Binder design against an EfeO-type cupredoxin-like protein

The target is an EfeO-type cupredoxin-like domain-containing protein from Hyphomicrobiales.

Target sequence: MVRLLCPAWLLGLTICPLPTVAAETIRIRIEDLAYTPQHVAAHVGDAVEWTSRDYVAHTATARNREWDVVIPAGGIGRVMLTHAGKVEYYCRYHPNMQGSISVAAPP

Starting minibinder: QETVKIKIKKSKKLLEYLKYPVKNKKERKKIKKFIKKEAKKHGITLSDKSIDRMIDSYRILLKNEPDIPEEAKAFVFVKDGKTYKIFHLA

Predicted complex (target, then binder):
């Protein structure tokens, strides 16, 4: 016999104070001239960090021209997401390298 | 930071090959093997996937860009804080 001691009427009282939401860092690996994951979800206020294993330089360049991040060979690049929407991006040095970020409004 | 000298003559031949359409699979294999061998002399192991994507990327740039970025013209590799300019596609 299941004993449920939580009355349905307390559901409105179970709202815990939300913790202060720290900005998330979305991590994308670059290897073999590809972004992994290729498609990611994020929120306004998040950061995206590309970490490259490649011996050649790359960029992550938004097609809407919102940002252009240079990622040195074997290095790191970073951007803050400030606008909601889907952002397609690519590498200016390797146009066949492409990805996307689906940016939702702040939670 | 260290810079390794480039064999310009070999880079010019690679540029000519990449500039024009590949006429047969054998020529593409020769160029890929050349790139892999030259990189490996400096301890840089390149996958077939990486080399194919670099070749295909350069051909896309040749078709669509009047001025190719310098970063895309060179096979410049960085390993262990050292810079190797193995090929320059000028």
């Amino acid at each position: 016999m299941v004993r449920l001691l939580c009355p349905a009427w307390l559901l409105g009282l179970t709202i815990c104070p939300l913790p202060t939401v720290a900005a998330e860092t979305i991590r994308i690996r670059i290897e073999d001239l590809a972004y992994t994951p290729q498609h990611v979800a994020a929120h306004v206020g998040d950061a995206v960090e590309w970490t490259s294993r490649d011996y050649v330089a790359h960029t992550a360049t938004a097609r809407n021209r919102e940002w252009d991040v240079v990622i040195p060979a074997g290095g790191i690049g970073r951007v803050m997401l400030t606008h909601a929407g889907k952002v397609e991006y690519y590498c200016r040095y390797h146009p066949n390298m492409q990805g996307s970020i689906s940016v939702a409004a702040p939670p | 930071q260290e810079t390794v000298k480039i064999k310009i003559k070999k880079s010019k031949k690679l540029l000519e090959y990449l500039k024009y359409p590949v006429k047969n699979k054998k020529e593409r294999k020769k160029i890929k093997k050349f790139i892999k061998k030259e990189a490996k002399k400096h301890g840089i192991t390149l996958s077939d996937k990486s080399i194919d994507r670099m070749i295909d990327s350069y051909r896309i740039l040749l078709k669509n860009e009047p001025d190719i970025p310098e970063e895309a013209k060179a096979f410049v590799f960085v390993k262990d804080g050292k810079t190797y300019k193995i090929f320059h596609l000028a």

All structures and binding changes here are computed predictions, and none has been confirmed by measurement.

1. Is predicted binding diminished in the I31L/V78Q mutant? No, it is enhanced, and this mutant replaces the starting design as the incumbent. Binder position 31, in helix 2, has no lasting target contact with either side chain. In strand 1, Gln78, like the valine before it, hydrogen-bonds backbone to backbone with target Tyr55 and rests on target Ala73. These unchanged contacts leave the gain unexplained.

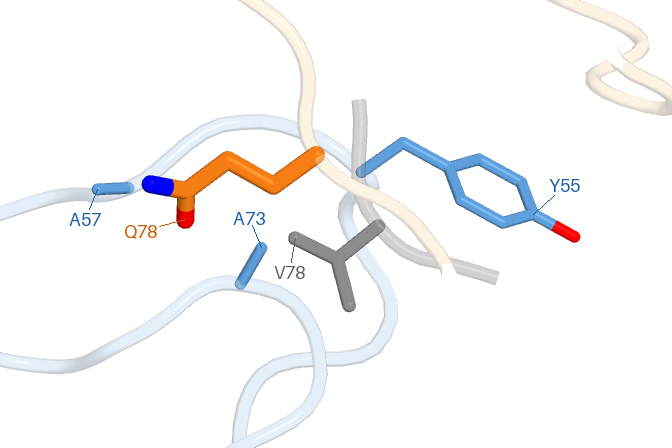
V78Q near target Tyr55, Ala57 and Ala73, with the old side chain gray, the new one orange and target residues blue. These views use one predicted model apiece and draw its polar contacts as dashes; only those that persist from model to model count as bonds in the text.

2. Is S47N predicted to be a stronger binder, a weaker binder or no different? A much weaker binder. The binder's loop residue Ser47 hydrogen-bonds to target Asp32, whereas the mutant has no reliably modelled placement. Asparagine can also donate hydrogen bonds, but its longer amide may not fit where the short hydroxyl does.

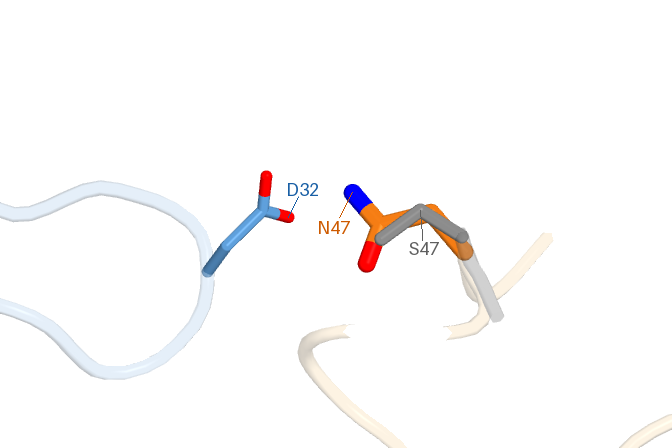
S47N beside target Asp32, with the mutant laid onto the earlier pose.

3. Does S57R push predicted affinity up or down? Sharply down. Binder Ser57, in helix 3, lies against target His94 and hydrogen-bonds to target Asn96. With arginine, no convincing complex emerges, perhaps because the site has too little room for a long, charged side chain.

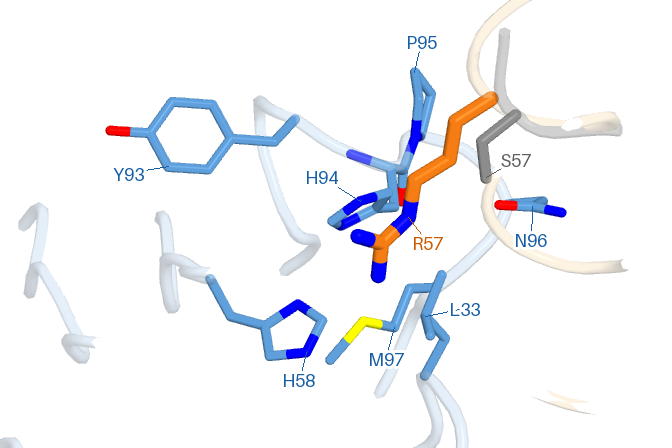
S57R laid onto the earlier pose, among target residues including Leu33, His94 and Asn96.

4. Would A72G/F77V bind more weakly or more strongly than the incumbent? More weakly, the prediction says. In binder helix 4, Ala72 rests on target Tyr93, which glycine only grazes. In strand 1, Phe77 covers target Tyr55 and Val56, while valine reaches only Tyr55. New contacts from binder Leu46, Phe75 and Gln78 apparently cannot offset the lost nonpolar packing, though either substitution could be responsible.

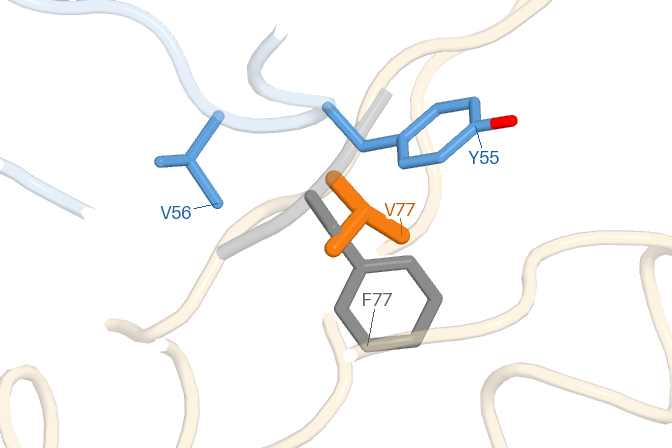
F77V beside target Tyr55 and Val56.

5. Would you expect E71L to help the binder engage the target? Yes, it is predicted to help, and it becomes the incumbent. Binder Glu71, in helix 4, leans on target Tyr93, but leucine has no stable contact, and binder Ala72 also leaves that ring. Instead, binder Glu70 settles against Tyr93 and forms a salt bridge with target Arg92. The benefit is probably indirect, arising from this new charge pair.

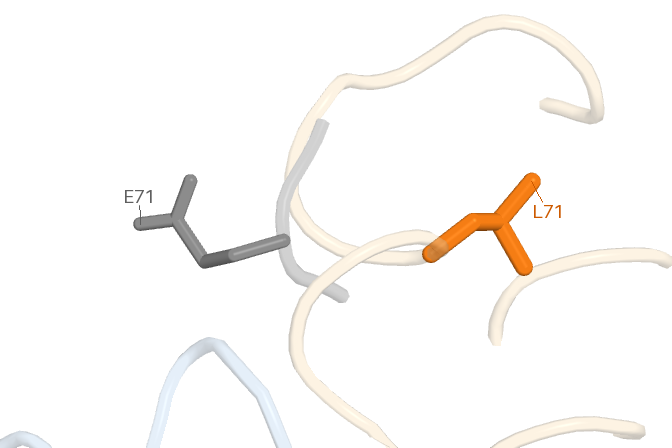
E71L, with the old binder laid onto the new pose and no target residue close enough to draw.

6. How does predicted binding shift, if at all, with V76E/K85P? It shifts upward, and both substitutions carry forward. Binder position 76, in strand 1, only brushes target Tyr55 and Val56 before and after, and position 85, in strand 2, has no lasting contact. Elsewhere, binder Arg53 gains a backbone hydrogen bond to target Asn96, and binder Gln78 bonds to the backbone of target Ala73. Binder Ala74 trades its bond to target His94 for packing on Tyr93. This resettling may explain the gain, but neither substitution can be credited alone.

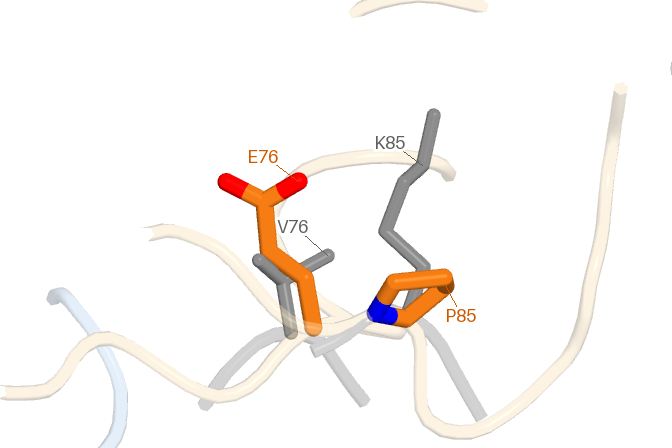
V76E/K85P, with no target residue close enough to draw.

7. Is predicted binding diminished with S57T/A74M? Yes, greatly. Binder Thr57 keeps serine's contact with target His94 and hydrogen-bonds to target Asn96, while Met74, in helix 4, rests on target Tyr93 as alanine did. The contacts do not account for the drop, although both substitutions add bulk that might strain a close fit.

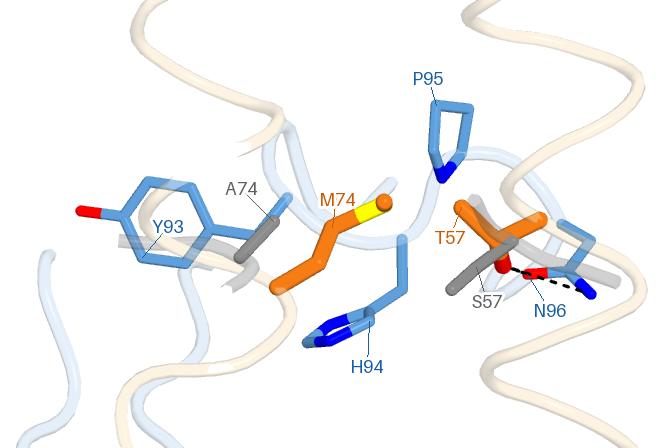
S57T/A74M beside target Tyr93, His94, Pro95 and Asn96.

8. Where does the prediction place N64K: stronger, weaker or unchanged? About unchanged, so the incumbent stays. Neither side chain at this position in binder helix 3 holds a contact with the target, which may be why the added charge is tolerated.

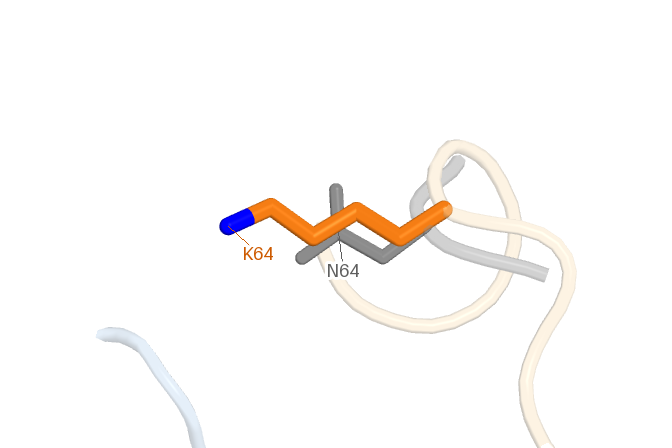
N64K, with no target residue near enough to show.

9. Which way does I60Q/Q78R move predicted affinity? Far down. Binder Ile60, in helix 3, sits against target Pro95 and Asn96, whereas polar glutamine scarcely reaches Pro95. Binder Arg78 keeps the backbone pairing with target Tyr55 but lacks glutamine's hydrogen bond to target Ala73. Binder Arg53 also loses its bond to Asn96. Poorer packing and lost hydrogen bonds could both contribute.

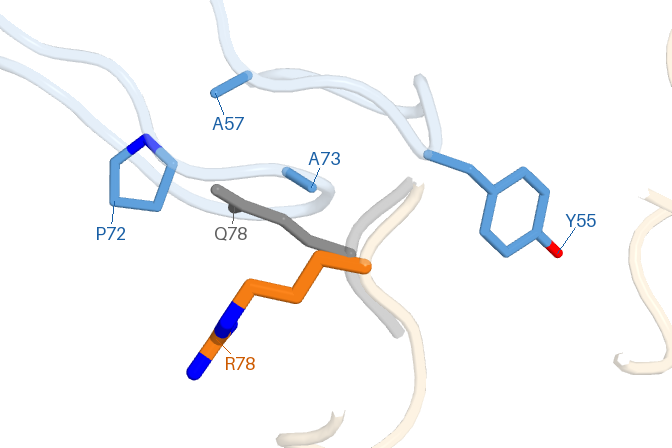
Q78R near target Tyr55, Pro72 and Ala73.

10. Would S57H/K73I be weaker or stronger than the incumbent? Much weaker, as modelled, and the binder adopts a different pose. Binder His57 gives up serine's contact with target His94, instead touching Pro95 and bonding to the backbone of Arg92. In helix 4, Ile73 loses the contact lysine made with target Tyr93. As with arginine, bulk at position 57 is a plausible cause, but it is not isolated here.

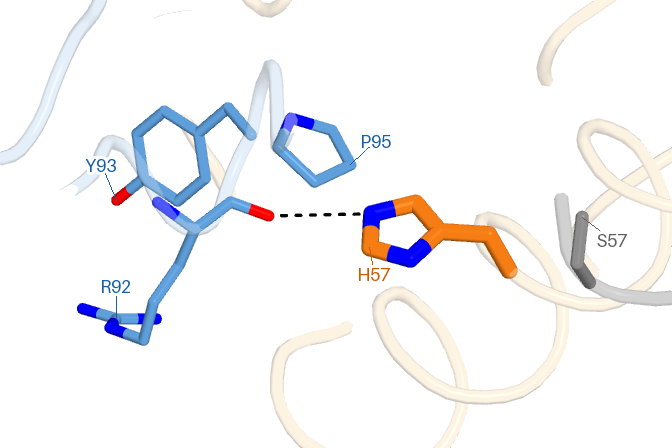
S57H near target Arg92, Tyr93 and Pro95, with the old binder laid onto the new pose.

11. Should I60V/Q78V help engagement? No, it is predicted to hinder it severely. The shorter binder Val60 keeps target Pro95 but no longer reaches Asn96. Binder Val78 still pairs with target Tyr55, yet has no polar side chain to bond with target Ala73. Binder Arg53 again loses its bond to Asn96, and contacts gained by binder Ala74 and Phe77 evidently fail to compensate. The effects of the two substitutions cannot be separated.

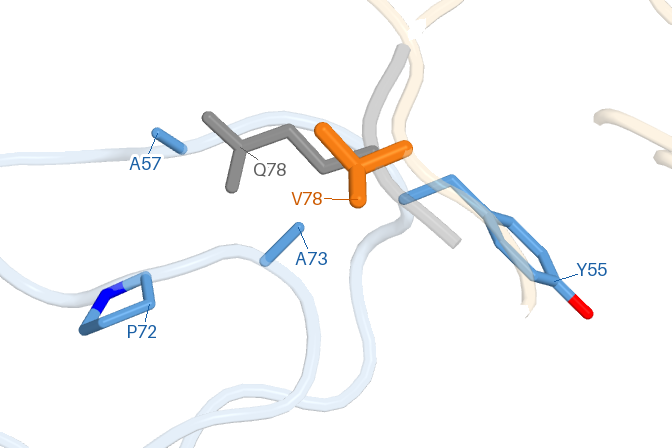
Q78V near target Tyr55, Pro72 and Ala73.

12. Does predicted binding shift with K73A? Not appreciably, and the incumbent is kept. Alanine at binder position 73 still touches target Tyr93, although binder Arg53 loses its backbone bond to target Asn96. Lysine's length and charge appear dispensable here.

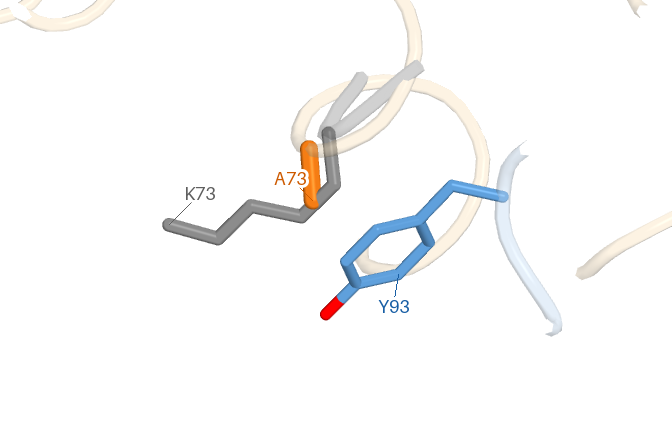
K73A beside target Tyr93.

13. Does R53Q diminish predicted binding? No, it enhances it, making a new incumbent. Binder Arg53, in helix 3, bonds to the backbone of target Asp32 and lies on Leu33. Glutamine keeps that packing and the backbone bond to target Asn96, but now bonds to Leu33's backbone and adds a side-chain bond to Asn96. Binder Ala74 also regains its bond to target His94. An amide both donates and accepts hydrogen bonds, which probably suits it to bridging these two target loops.

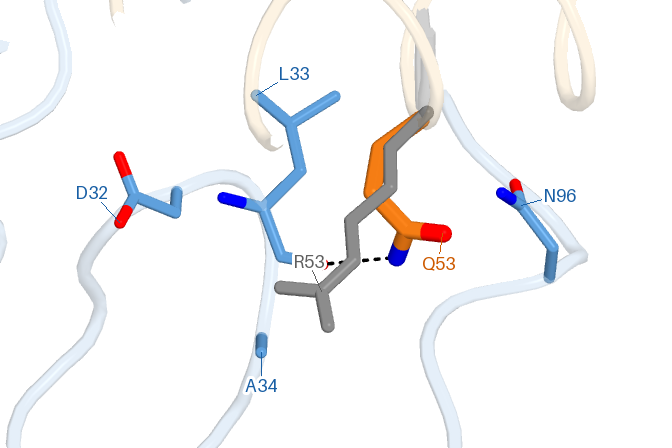
R53Q among target Asp32, Leu33, Ala34 and Asn96.

14. Does E76N rank as stronger, weaker or unchanged? Far weaker in the prediction. Both side chains at binder position 76 merely skim target Tyr55 and Val56, so the contacts offer no explanation. An effect on the binder's own strand is possible.

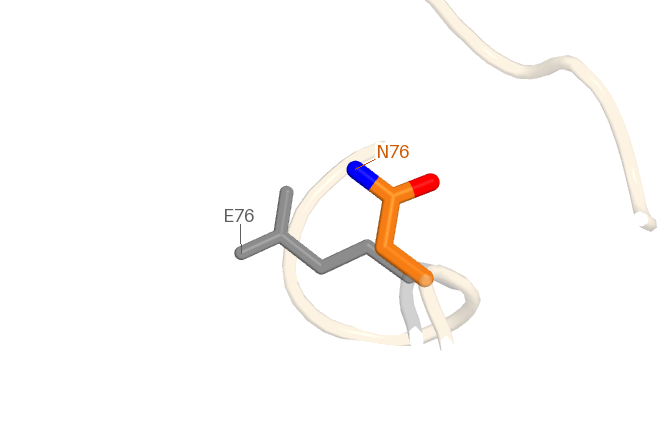
E76N, with no target residue close enough to draw.

15. Does L61F/E70R raise or lower predicted affinity? It lowers it greatly. In binder helix 3, Phe61 retains leucine's contact with target Pro95 and adds Tyr93. Binder Arg70, however, replaces the salt bridge to target Arg92 with a close approach of positive charges, and binder Gln78 loses its bond to target Ala73. Repulsion is a likely cause, though the larger phenylalanine may contribute.

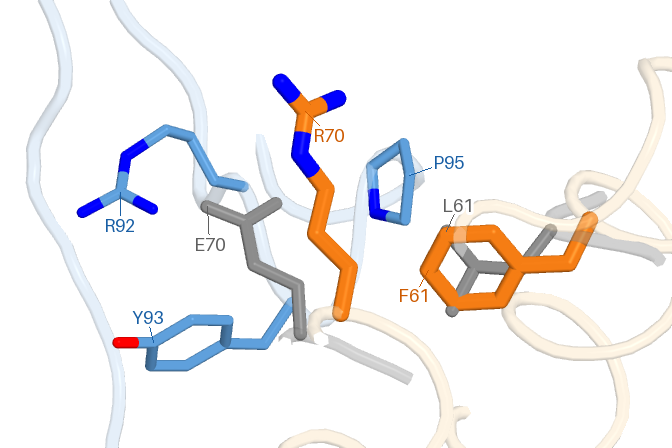
L61F/E70R beside target Arg92, Tyr93 and Pro95.

16. Would M54K bind more weakly or more strongly than the incumbent? Far more weakly, by prediction. Binder Met54, in helix 3, nestles against target Leu33, while the lysine mutant finds no dependable binding position. Burying a charge against this nonpolar side chain would presumably be costly.

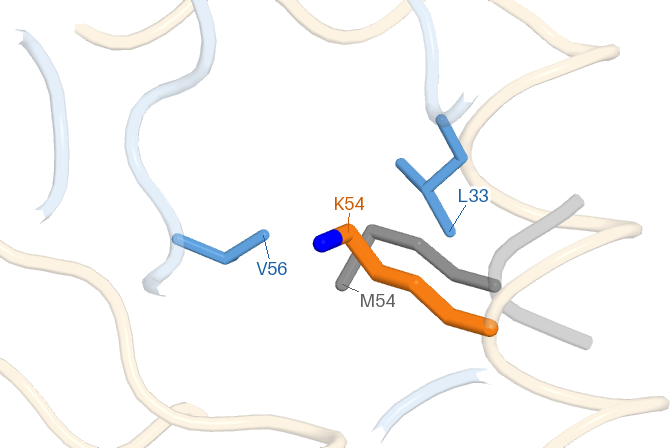
M54K laid onto the earlier pose, near target Leu33 and Val56.

17. Would you expect S50V/Q53L to aid engagement? No, a large loss is predicted. In binder helix 3, Val50 touches target Asp32 without serine's hydrogen bond. Binder Leu53 still rests on target Leu33 but loses glutamine's bonds to Leu33 and Asn96. Binder Ser47 and Lys49 also let go of Asp32. Together, the nonpolar replacements seem to dismantle a polar network.

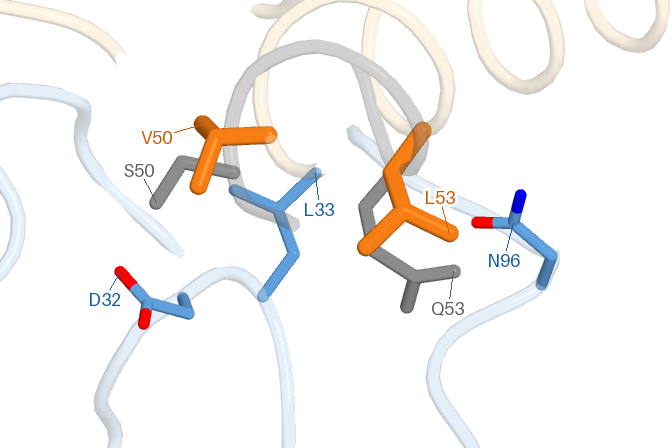
S50V/Q53L near target Asp32, Leu33 and Asn96.

18. How, if at all, does S47A shift predicted binding? Steeply downward. Without a hydroxyl, binder Ala47 hardly meets target Asp32, and binder Ser57 also loses its bond to target Asn96. Since asparagine fares badly too, position 47 seems to need both serine's small size and its hydrogen bond.

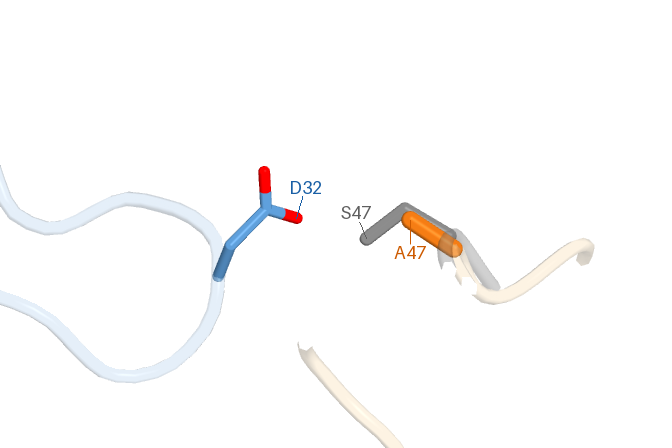
S47A beside target Asp32.

The best design is mutant 13, which carries I31L/R53Q/E71L/V76E/V78Q/K85P. It is predicted to bind far better than the starting design, with a confidently modelled interface.

Final sequence: QETVKIKIKKSKKLLEYLKYPVKNKKERKKLKKFIKKEAKKHGITLSDKSIDQMIDSYRILLKNEPDIPELAKAFEFQKDGKTYPIFHLA

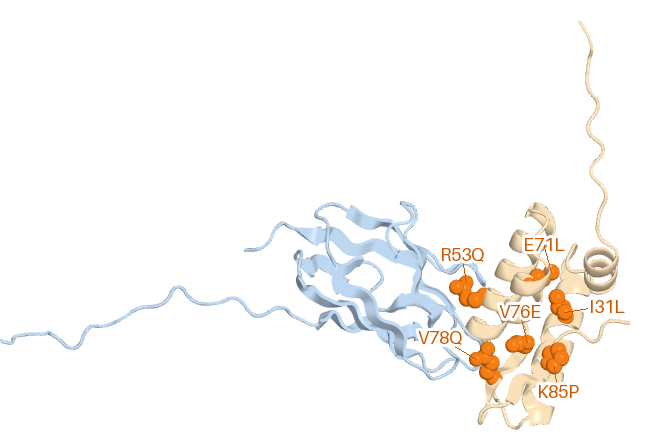
The final complex, with the target pale blue, the binder pale orange and side chains that differ from the start as orange spheres.

The predictions favor small hydroxyl side chains facing target Asp32, at binder Ser47 and probably Ser50, and a glutamine at binder position 53 linking target Leu33 and Asn96. They favor nonpolar Met54 against target Leu33 and compact Ser57 beside target His94 and Asn96. Evidence from paired substitutions also supports keeping binder Ile60 on target Pro95, acidic Glu70 opposite target Arg92, aromatic Phe77 over target Tyr55 and Val56, and Gln78 bonding to target Ala73 while its backbone pairs with Tyr55. Binder Leu71 and Glu76 are worth retaining despite little direct contact, whereas Lys at 64 and Ala at 73 are tolerated. The changes to avoid, on these predictions, are extra bulk at binder position 57, positive charge at 54 or 70, smaller or polar replacements for the packing residues at 60 and 77, and loss of the hydrogen bonds to target Asp32 and Asn96.